Engineer: The target is protein GlcG from Marinobacterium, possibly a single domain of it: MSIAICDAGGHLLQFCRMDGAFVGSADIAMRKANTSAMFNAPSGVLGELVRKKALTGFELSNDGLMLFGGGLPIRIDGELIGAIGVSGGSAEQDVDVATEALEVLQ

The starting binder is: HDDDDRARPRRGSSARYVEKLLRLIRKAAENHDGVSPPFFEILVRLMRRMVRRFFPDDPERRREYDRALDELEAAFAQ

This is the structural model for those sequences.
């Protein structure tokens, strides 16, 4: 499991990784956070949009997007201030953790 | 006091996932590497919420996790 928080520009602010996590889990968490910050949207919602609108290739933009659930934007008074990314579980589990973490951040 | 409820939805999956989060917090408490006190507090509060979400009908398990988290908070403060 990995958890990443970035600012609105996608710059990493906080990161934690469990020992024994596979190497790609860290990159996935950071990319989910970056994706959500860049598009001001949940990474999983962007993935559904790509499938629904036949936007194959969209994920190659911006040096690679992560279009799985687990990335959520962080907003204060409607303003995007950053994003969180969670990896290491199913997409649903990662979204659950990211959602609860947003409640803690307020 | 567990009776004949043999098939719980999300049985091993939820427990394994919560244990992964506990291991992440334990690593943060033991290493302090790159984990700020405000971020560690967020991780612990997140864990408490996840435990309540995944084990709403198991107060003994919730108390066990809360006790483990209290110990990790104390370790992090040193």
């Amino acid at each position: 499991m990995s958890i990443a928080i970035c600012d609105a520009g996608g710059h990493l602010l906080q990161f934690c990784r469990m020992d024994g996590a596979f190497v790609g889990s860290a990159d996935i968490a950071m990319r989910k956070a970056n994706t959500s910050a860049m598009f001001n949207a949940p990474s999983g919602v962007l993935g559904e949009l790509v499938r629904k609108k036949a936007l194959t290739g969209f994920e190659l933009s911006n040096d690679g997007l992560m279009l799985f659930g687990g990335g959520l934007p962080i907003r204060i008074d409607g303003e995007l201030i950053g994003a969180i990314g969670v990896s290491g579980g199913s997409a649903e589990q990662d979204v659950d953790v990211a959602t609860e973490a947003l409640e803690v951040l307020q | 006091h567990d009776d004949d409820d043999r098939a719980r939805p999300r049985r091993g999956s939820s427990a394994r996932y919560v244990e992964k989060l506990l291991r992440l917090i334990r690593k943060a408490a033991e290493n302090h590497d790159g984990v700020s006190p405000p971020f560690f507090e967020i991780l612990v509060r997140l864990m408490r919420r996840m435990v309540r979400r995944f084990f709403p009908d198991d107060p003994e398990r919730r108390r066990e996790y809360d006790r483990a988290l209290d110990e990790l908070e104390a370790a992090f403060a040193q």

Analyst: Every structure and outcome here is a prediction, and none rests on measured binding.

Engineer: The first round is F39K+L46V, in the binder's second helix. The start has no reliable docked position, so neither old residue has known contacts. In which direction does this push binding?

Analyst: Downward, in the prediction. The binder still doesn't settle on the target, so contacts can't explain it. Both substitutions remove hydrophobic bulk, but their effects can't be separated.

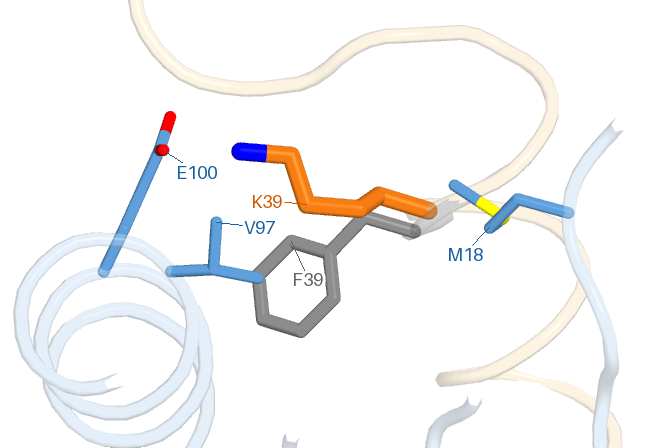
Binder substitution F39K near target M18, V97 and E100, with the old binder overlaid on the new pose, the old side chain gray, the new one orange and target residues blue. Throughout, dashed lines are the polar contacts of just the one model drawn; a bond that most other predictions lack is treated as absent in the text.

Engineer: Back on the start, R10M+Y17R+K27R changes a loop residue and two in the first helix, all without established partners. What does it do to affinity?

Analyst: Reduces predicted affinity. No dependable binding mode emerges, and the cause is unclear.

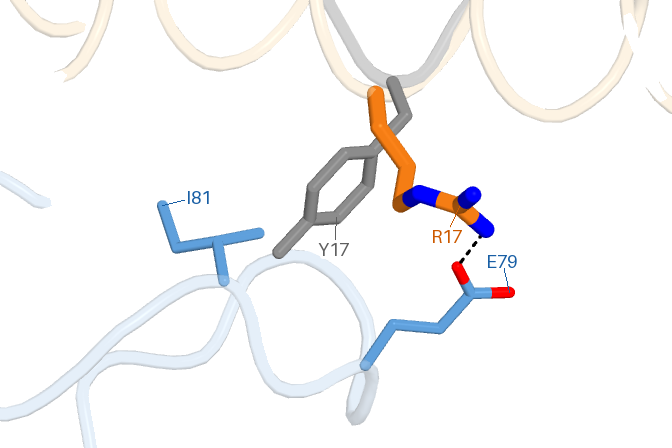
Binder Y17R near target E79 and I81, with the old binder overlaid on the new pose.

Engineer: What's the verdict on L24P+K27R, both in the first helix and again without known contacts?

Analyst: Unfavourable, with weaker predicted binding and placement still uncertain. Proline lacks the backbone hydrogen-bond donor a helix needs, so L24P may contribute, though it isn't tested alone.

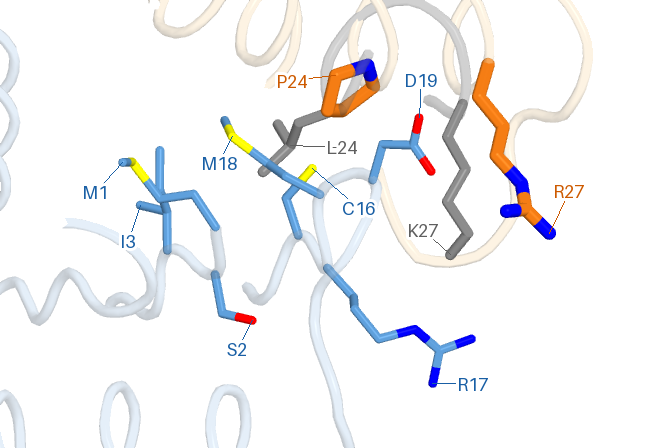
Binder L24P+K27R beside target M1, S2, I3 and C16 through D19.

Engineer: R10P+S13P+L21F alters the loop and first helix, where the old partners are likewise unknown. Which way does binding move?

Analyst: Down, according to the prediction. This binder also fails to dock convincingly, so nothing points to any one substitution. We keep the start.

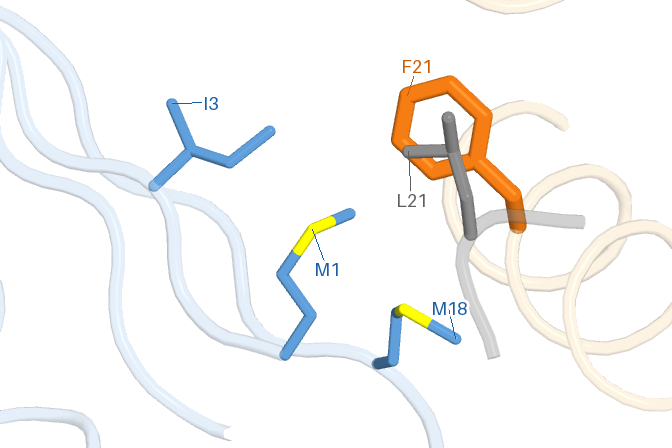
Binder L21F beside target M1, I3 and M18.

Engineer: K27Q+L46V changes one residue in each of the first two helices, neither with an assigned contact. What happens to affinity?

Analyst: Predicted affinity rises, and a credible complex appears. Binder Q27 hydrogen-bonds to the backbone of target R17 and D19 and lies against M18 and D19, while binder V46 nestles against target E100 and A101. Glutamine's amide can both donate and accept hydrogen bonds, which plausibly suits exposed backbone. Valine may fit the helical surface, though it appeared in an earlier loss too. The pair shares the credit and gives us the best design so far.

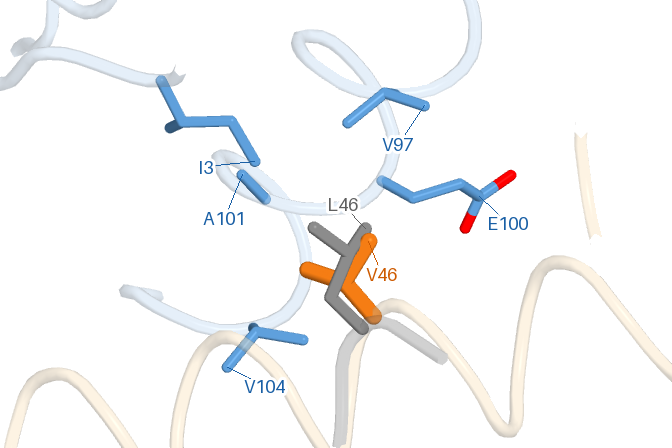
Binder L46V beside target I3, V97, E100, A101 and V104.

Engineer: On that design, binder R10 forms a salt bridge with target E92, and binder R53 with target D96 and E100. Binder Y17 rests on target M1, G89, Q93 and V97, hydrogen-bonding to D94 and the Q93 backbone. What's the verdict on R10E+Y17E+R53K?

Analyst: Unfavourable: modelled binding weakens and the docking becomes unreliable. The new glutamates would face acidic target residues, and tyrosine's ring is gone. Either could contribute.

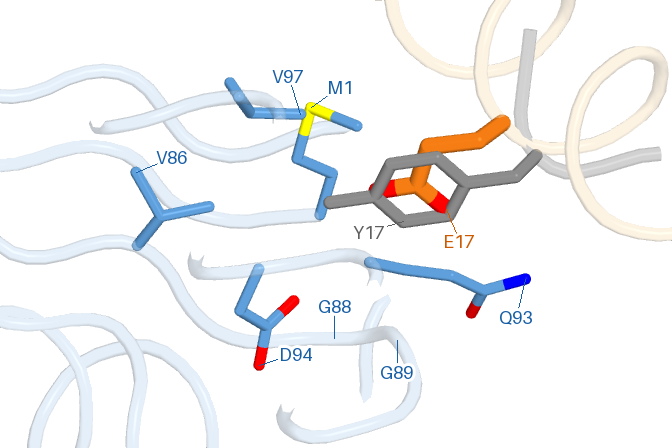
Binder Y17E among target M1, V86, G88, G89, Q93, D94 and V97.

Engineer: Binder L21 touches target M1, and binder M50 lies across target D96, V97 and E100. Where does L21F+M50K push binding?

Analyst: Sharply downward, in the prediction. No trustworthy complex remains to inspect, and this round alone can't say which substitution is responsible.

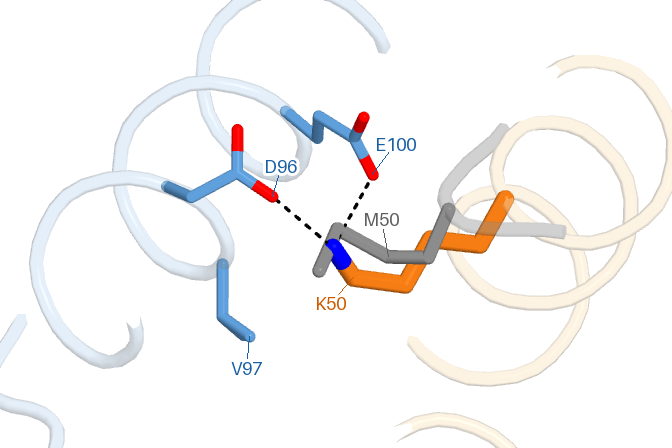
Binder M50K, from L21F+M50K, beside target D96, V97 and E100.

Engineer: What does R10E+M50K do to affinity? It replaces the binder arginine paired with target E92, along with that same methionine.

Analyst: Greatly reduces predicted affinity, again leaving no clear placement. M50K is common to both large drops, which makes it a suspect, although R10E could also repel target E92.

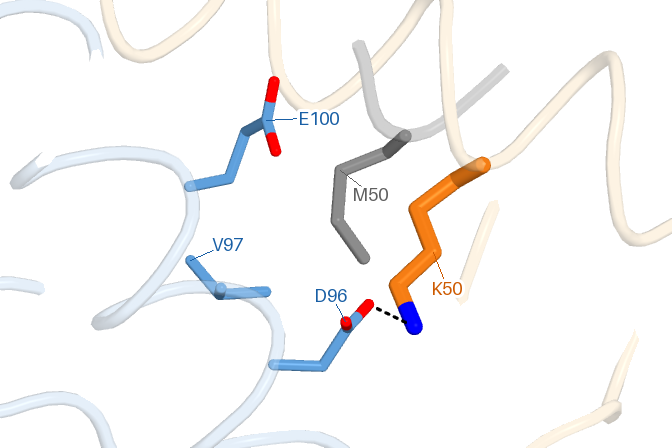
Binder M50K, from R10E+M50K, beside target D96, V97 and E100.

Engineer: And the verdict on M50K alone, replacing only the side chain over target D96, V97 and E100?

Analyst: Strongly unfavourable, with much weaker predicted binding and no settled docking. This substitution is enough by itself. The nearby acids make lysine look attractive, but methionine also covers target V97, and a charged side chain probably serves that nonpolar spot poorly.

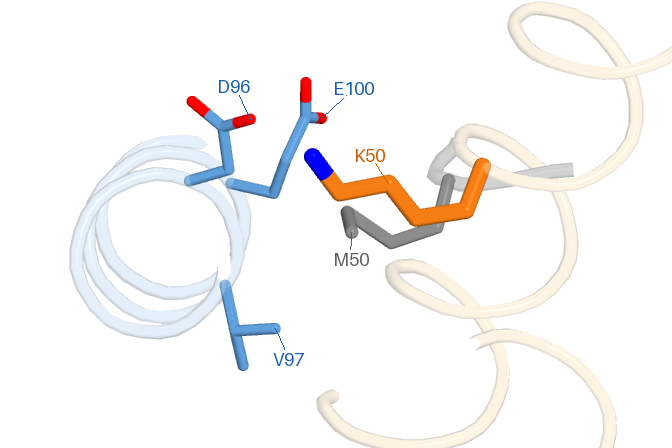
Binder M50K alone beside target D96, V97 and E100.

Engineer: L21F+R53K replaces the binder leucine on target M1 and the arginine bridging target D96 and E100. In which direction does binding go?

Analyst: Upward, as modelled. Binder F21 reaches target I3 and V97 as well as M1. Binder K53 keeps the D96 salt bridge but not the one to E100, and binder L24 loses touch with target M18. The larger ring probably fills the hydrophobic patch better, though neither substitution is isolated. Both appeared in earlier losses, so a failed combination needn't condemn every member. This is now the best design so far.

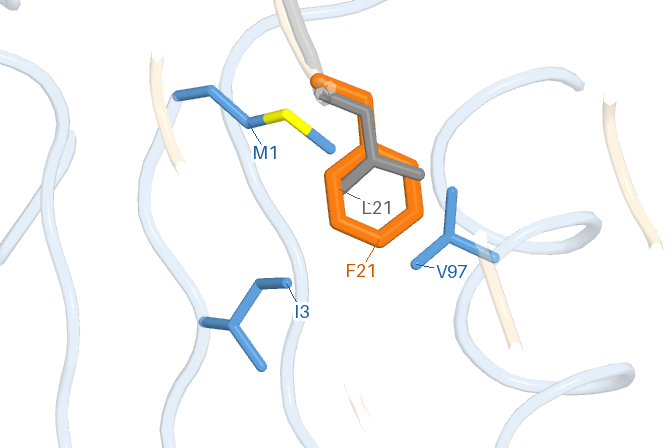
Binder L21F beside target M1, I3 and V97.

Engineer: Binder Y17 still sits among target M1, G89, Q93, D94 and V97, and binder Q27 bonds to the target's R17 backbone and D19. What does Y17K+Q27Y do to affinity?

Analyst: Cuts predicted affinity steeply, and the binder loses its defined position. Lysine can't reproduce tyrosine's flat ring and hydroxyl, and tyrosine may be too bulky to take over glutamine's bonds. Either loss could matter, so both old residues stay.

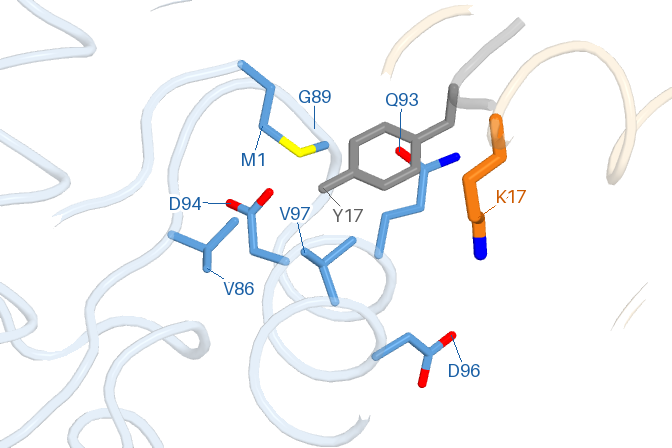
Binder Y17K among target M1, V86, G89, Q93, D94, D96 and V97.

Engineer: Binder K20 leans on target M18 and hydrogen-bonds to the G88 backbone. Binder A28 has no lasting contact, and binder F54 only grazes target D96. What's the verdict on K20R+A28L+F54W?

Analyst: Strongly favourable: predicted binding improves greatly. Binder R20 keeps lysine's contacts, and L28 now reaches target C16. Binder W54 lies against target Q93 and D96 and hydrogen-bonds to D96, which tryptophan's ring NH permits and phenylalanine cannot.

Elsewhere, binder L24 regains target M18, and binder K53 meets E100 with a salt bridge. In exchange, binder Y17 loses its bond to the target's Q93 backbone, F21 leaves V97, and L24 leaves I3. Larger side chains filling unused space probably explain the gain, but no single one can be credited. All three carry forward.

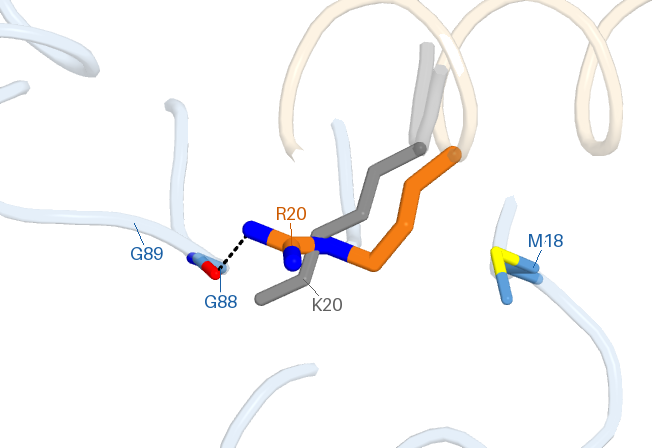
Binder K20R beside target M18, G88 and G89.

Engineer: Binder I42, in the second helix, touches target V104 and L105. Which way does I42M push binding?

Analyst: Upward, in the prediction. Binder M42 keeps those contacts and adds target A101, probably because its longer, unbranched chain reaches further along the helix. The backbone of binder S36 also gains a hydrogen bond to target Q14, while binder K53 stops pressing against E100 but keeps the salt bridge. This becomes the best design so far.

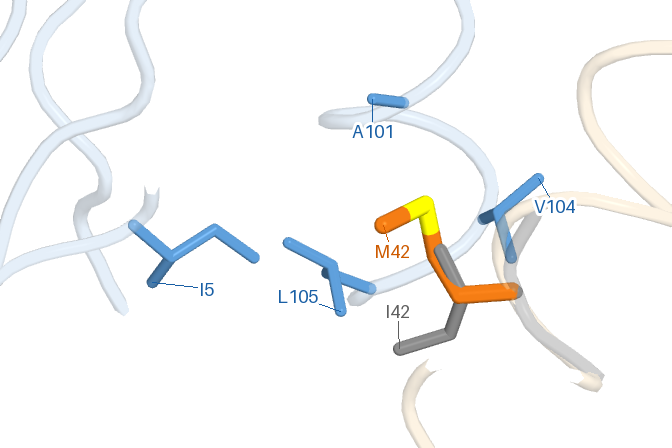
Binder I42M beside target I5, A101, V104 and L105.

Engineer: Binder A75, in the third helix, has no steady partner on the target. What does A75K do to affinity?

Analyst: Leaves predicted affinity about where it is. Lysine finds no partner either, as you might expect away from the interface, and it isn't kept.

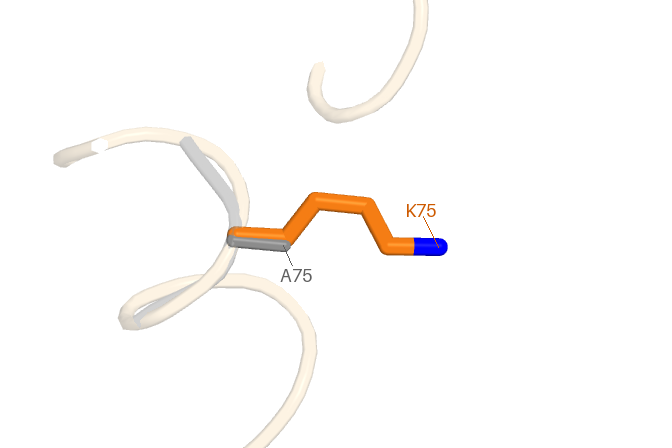
Binder A75K, with no target residue close enough to be drawn.

Engineer: Binder R23 just brushes target M18, and binder M50 still covers target D96, V97 and E100. What's the verdict on R23A+M50K in this design?

Analyst: Very unfavourable, with much weaker predicted binding, although the complex stays defined. Binder A23 touches target M18. Binder K50 forms salt bridges with target D96 and E100 but no longer covers V97. Binder K53 loses its bridge to target D96, W54 loses Q93, F21 trades I3 for V97, and R49 gains a bridge to E103.

The lysine seems to compete with binder K53 while giving up hydrophobic contact. R23A may contribute, but the result fits the earlier loss with M50K alone, and shows that new salt bridges needn't mean a better design.

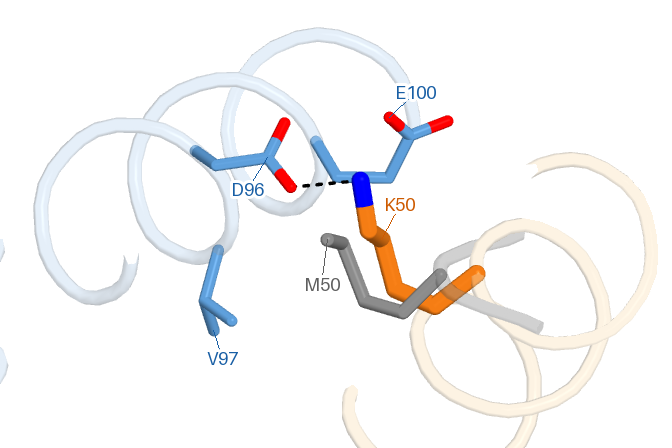
Binder M50K, from R23A+M50K, beside target D96, V97 and E100.

Engineer: Binder G34, in a loop, skims target Q14 and F15, and binder L43, in the second helix, has only slight contact with target I3 and C16. Where does G34V+L43F push binding?

Analyst: Downward, as modelled. The backbone of binder V34 hydrogen-bonds to target Q14, and binder F43 presses on target I3 and C16. Binder F21 gains target V97, L24 gains I3 and V35 gains Q14, while F39 loses C16. These mostly added contacts don't explain the decline. Crowding by the new ring or lost loop flexibility are possibilities.

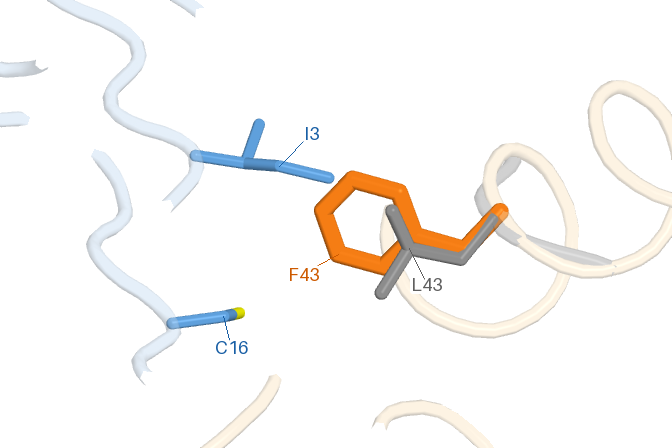
Binder L43F beside target I3 and C16.

Engineer: Which design is best overall?

Analyst: The one with L21F+K20R+K27Q+A28L+I42M+L46V+R53K+F54W. It is predicted to bind far better than the start, with a well-defined interface. Its sequence is: HDDDDRARPRRGSSARYVERFLRLIRQLAENHDGVSPPFFEMLVRVMRRMVRKWFPDDPERRREYDRALDELEAAFAQ

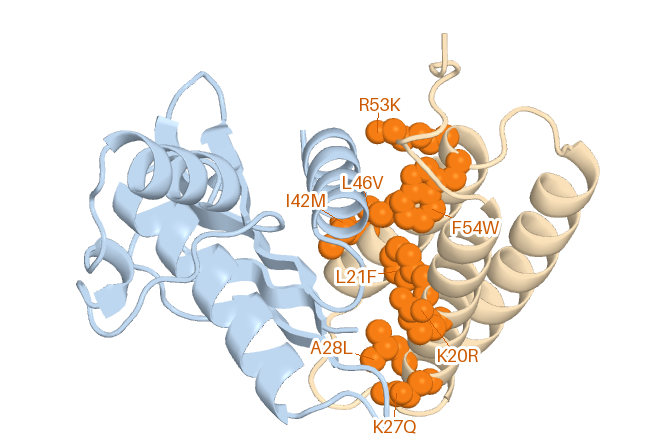
The whole final complex, with the target pale blue, the binder pale orange and side chains that differ from the start as orange spheres.

Engineer: So what does this target want from a binder?

Analyst: The predictions favor two helices presenting a hydrophobic centre with polar edges. Binder F21, L24, L28 and F39 together cover target M1, I3, I5, C16 and M18. Binder M42, V46 and M50 follow the target helix from D96 to L105. The clearest evidence, from single substitutions, supports methionine over isoleucine at 42 and over lysine at 50.

Around that centre, they favor aromatics that also hydrogen-bond, with binder Y17 meeting target D94 and W54 meeting D96. Binder Q27 and R20 supply polar groups for exposed target backbone, while binder R49 and K53 offer positive charge to target E100, and K53 to D96 too. These preferences come from combined substitutions or modelled contacts, so they are less certain.

Above all, the predictions argue against lysine at binder position 50. More tentatively, they discourage charged replacements for binder Y17 or F39, glutamate at 10, proline within the first helix, and extra bulk at 34 and 43 together.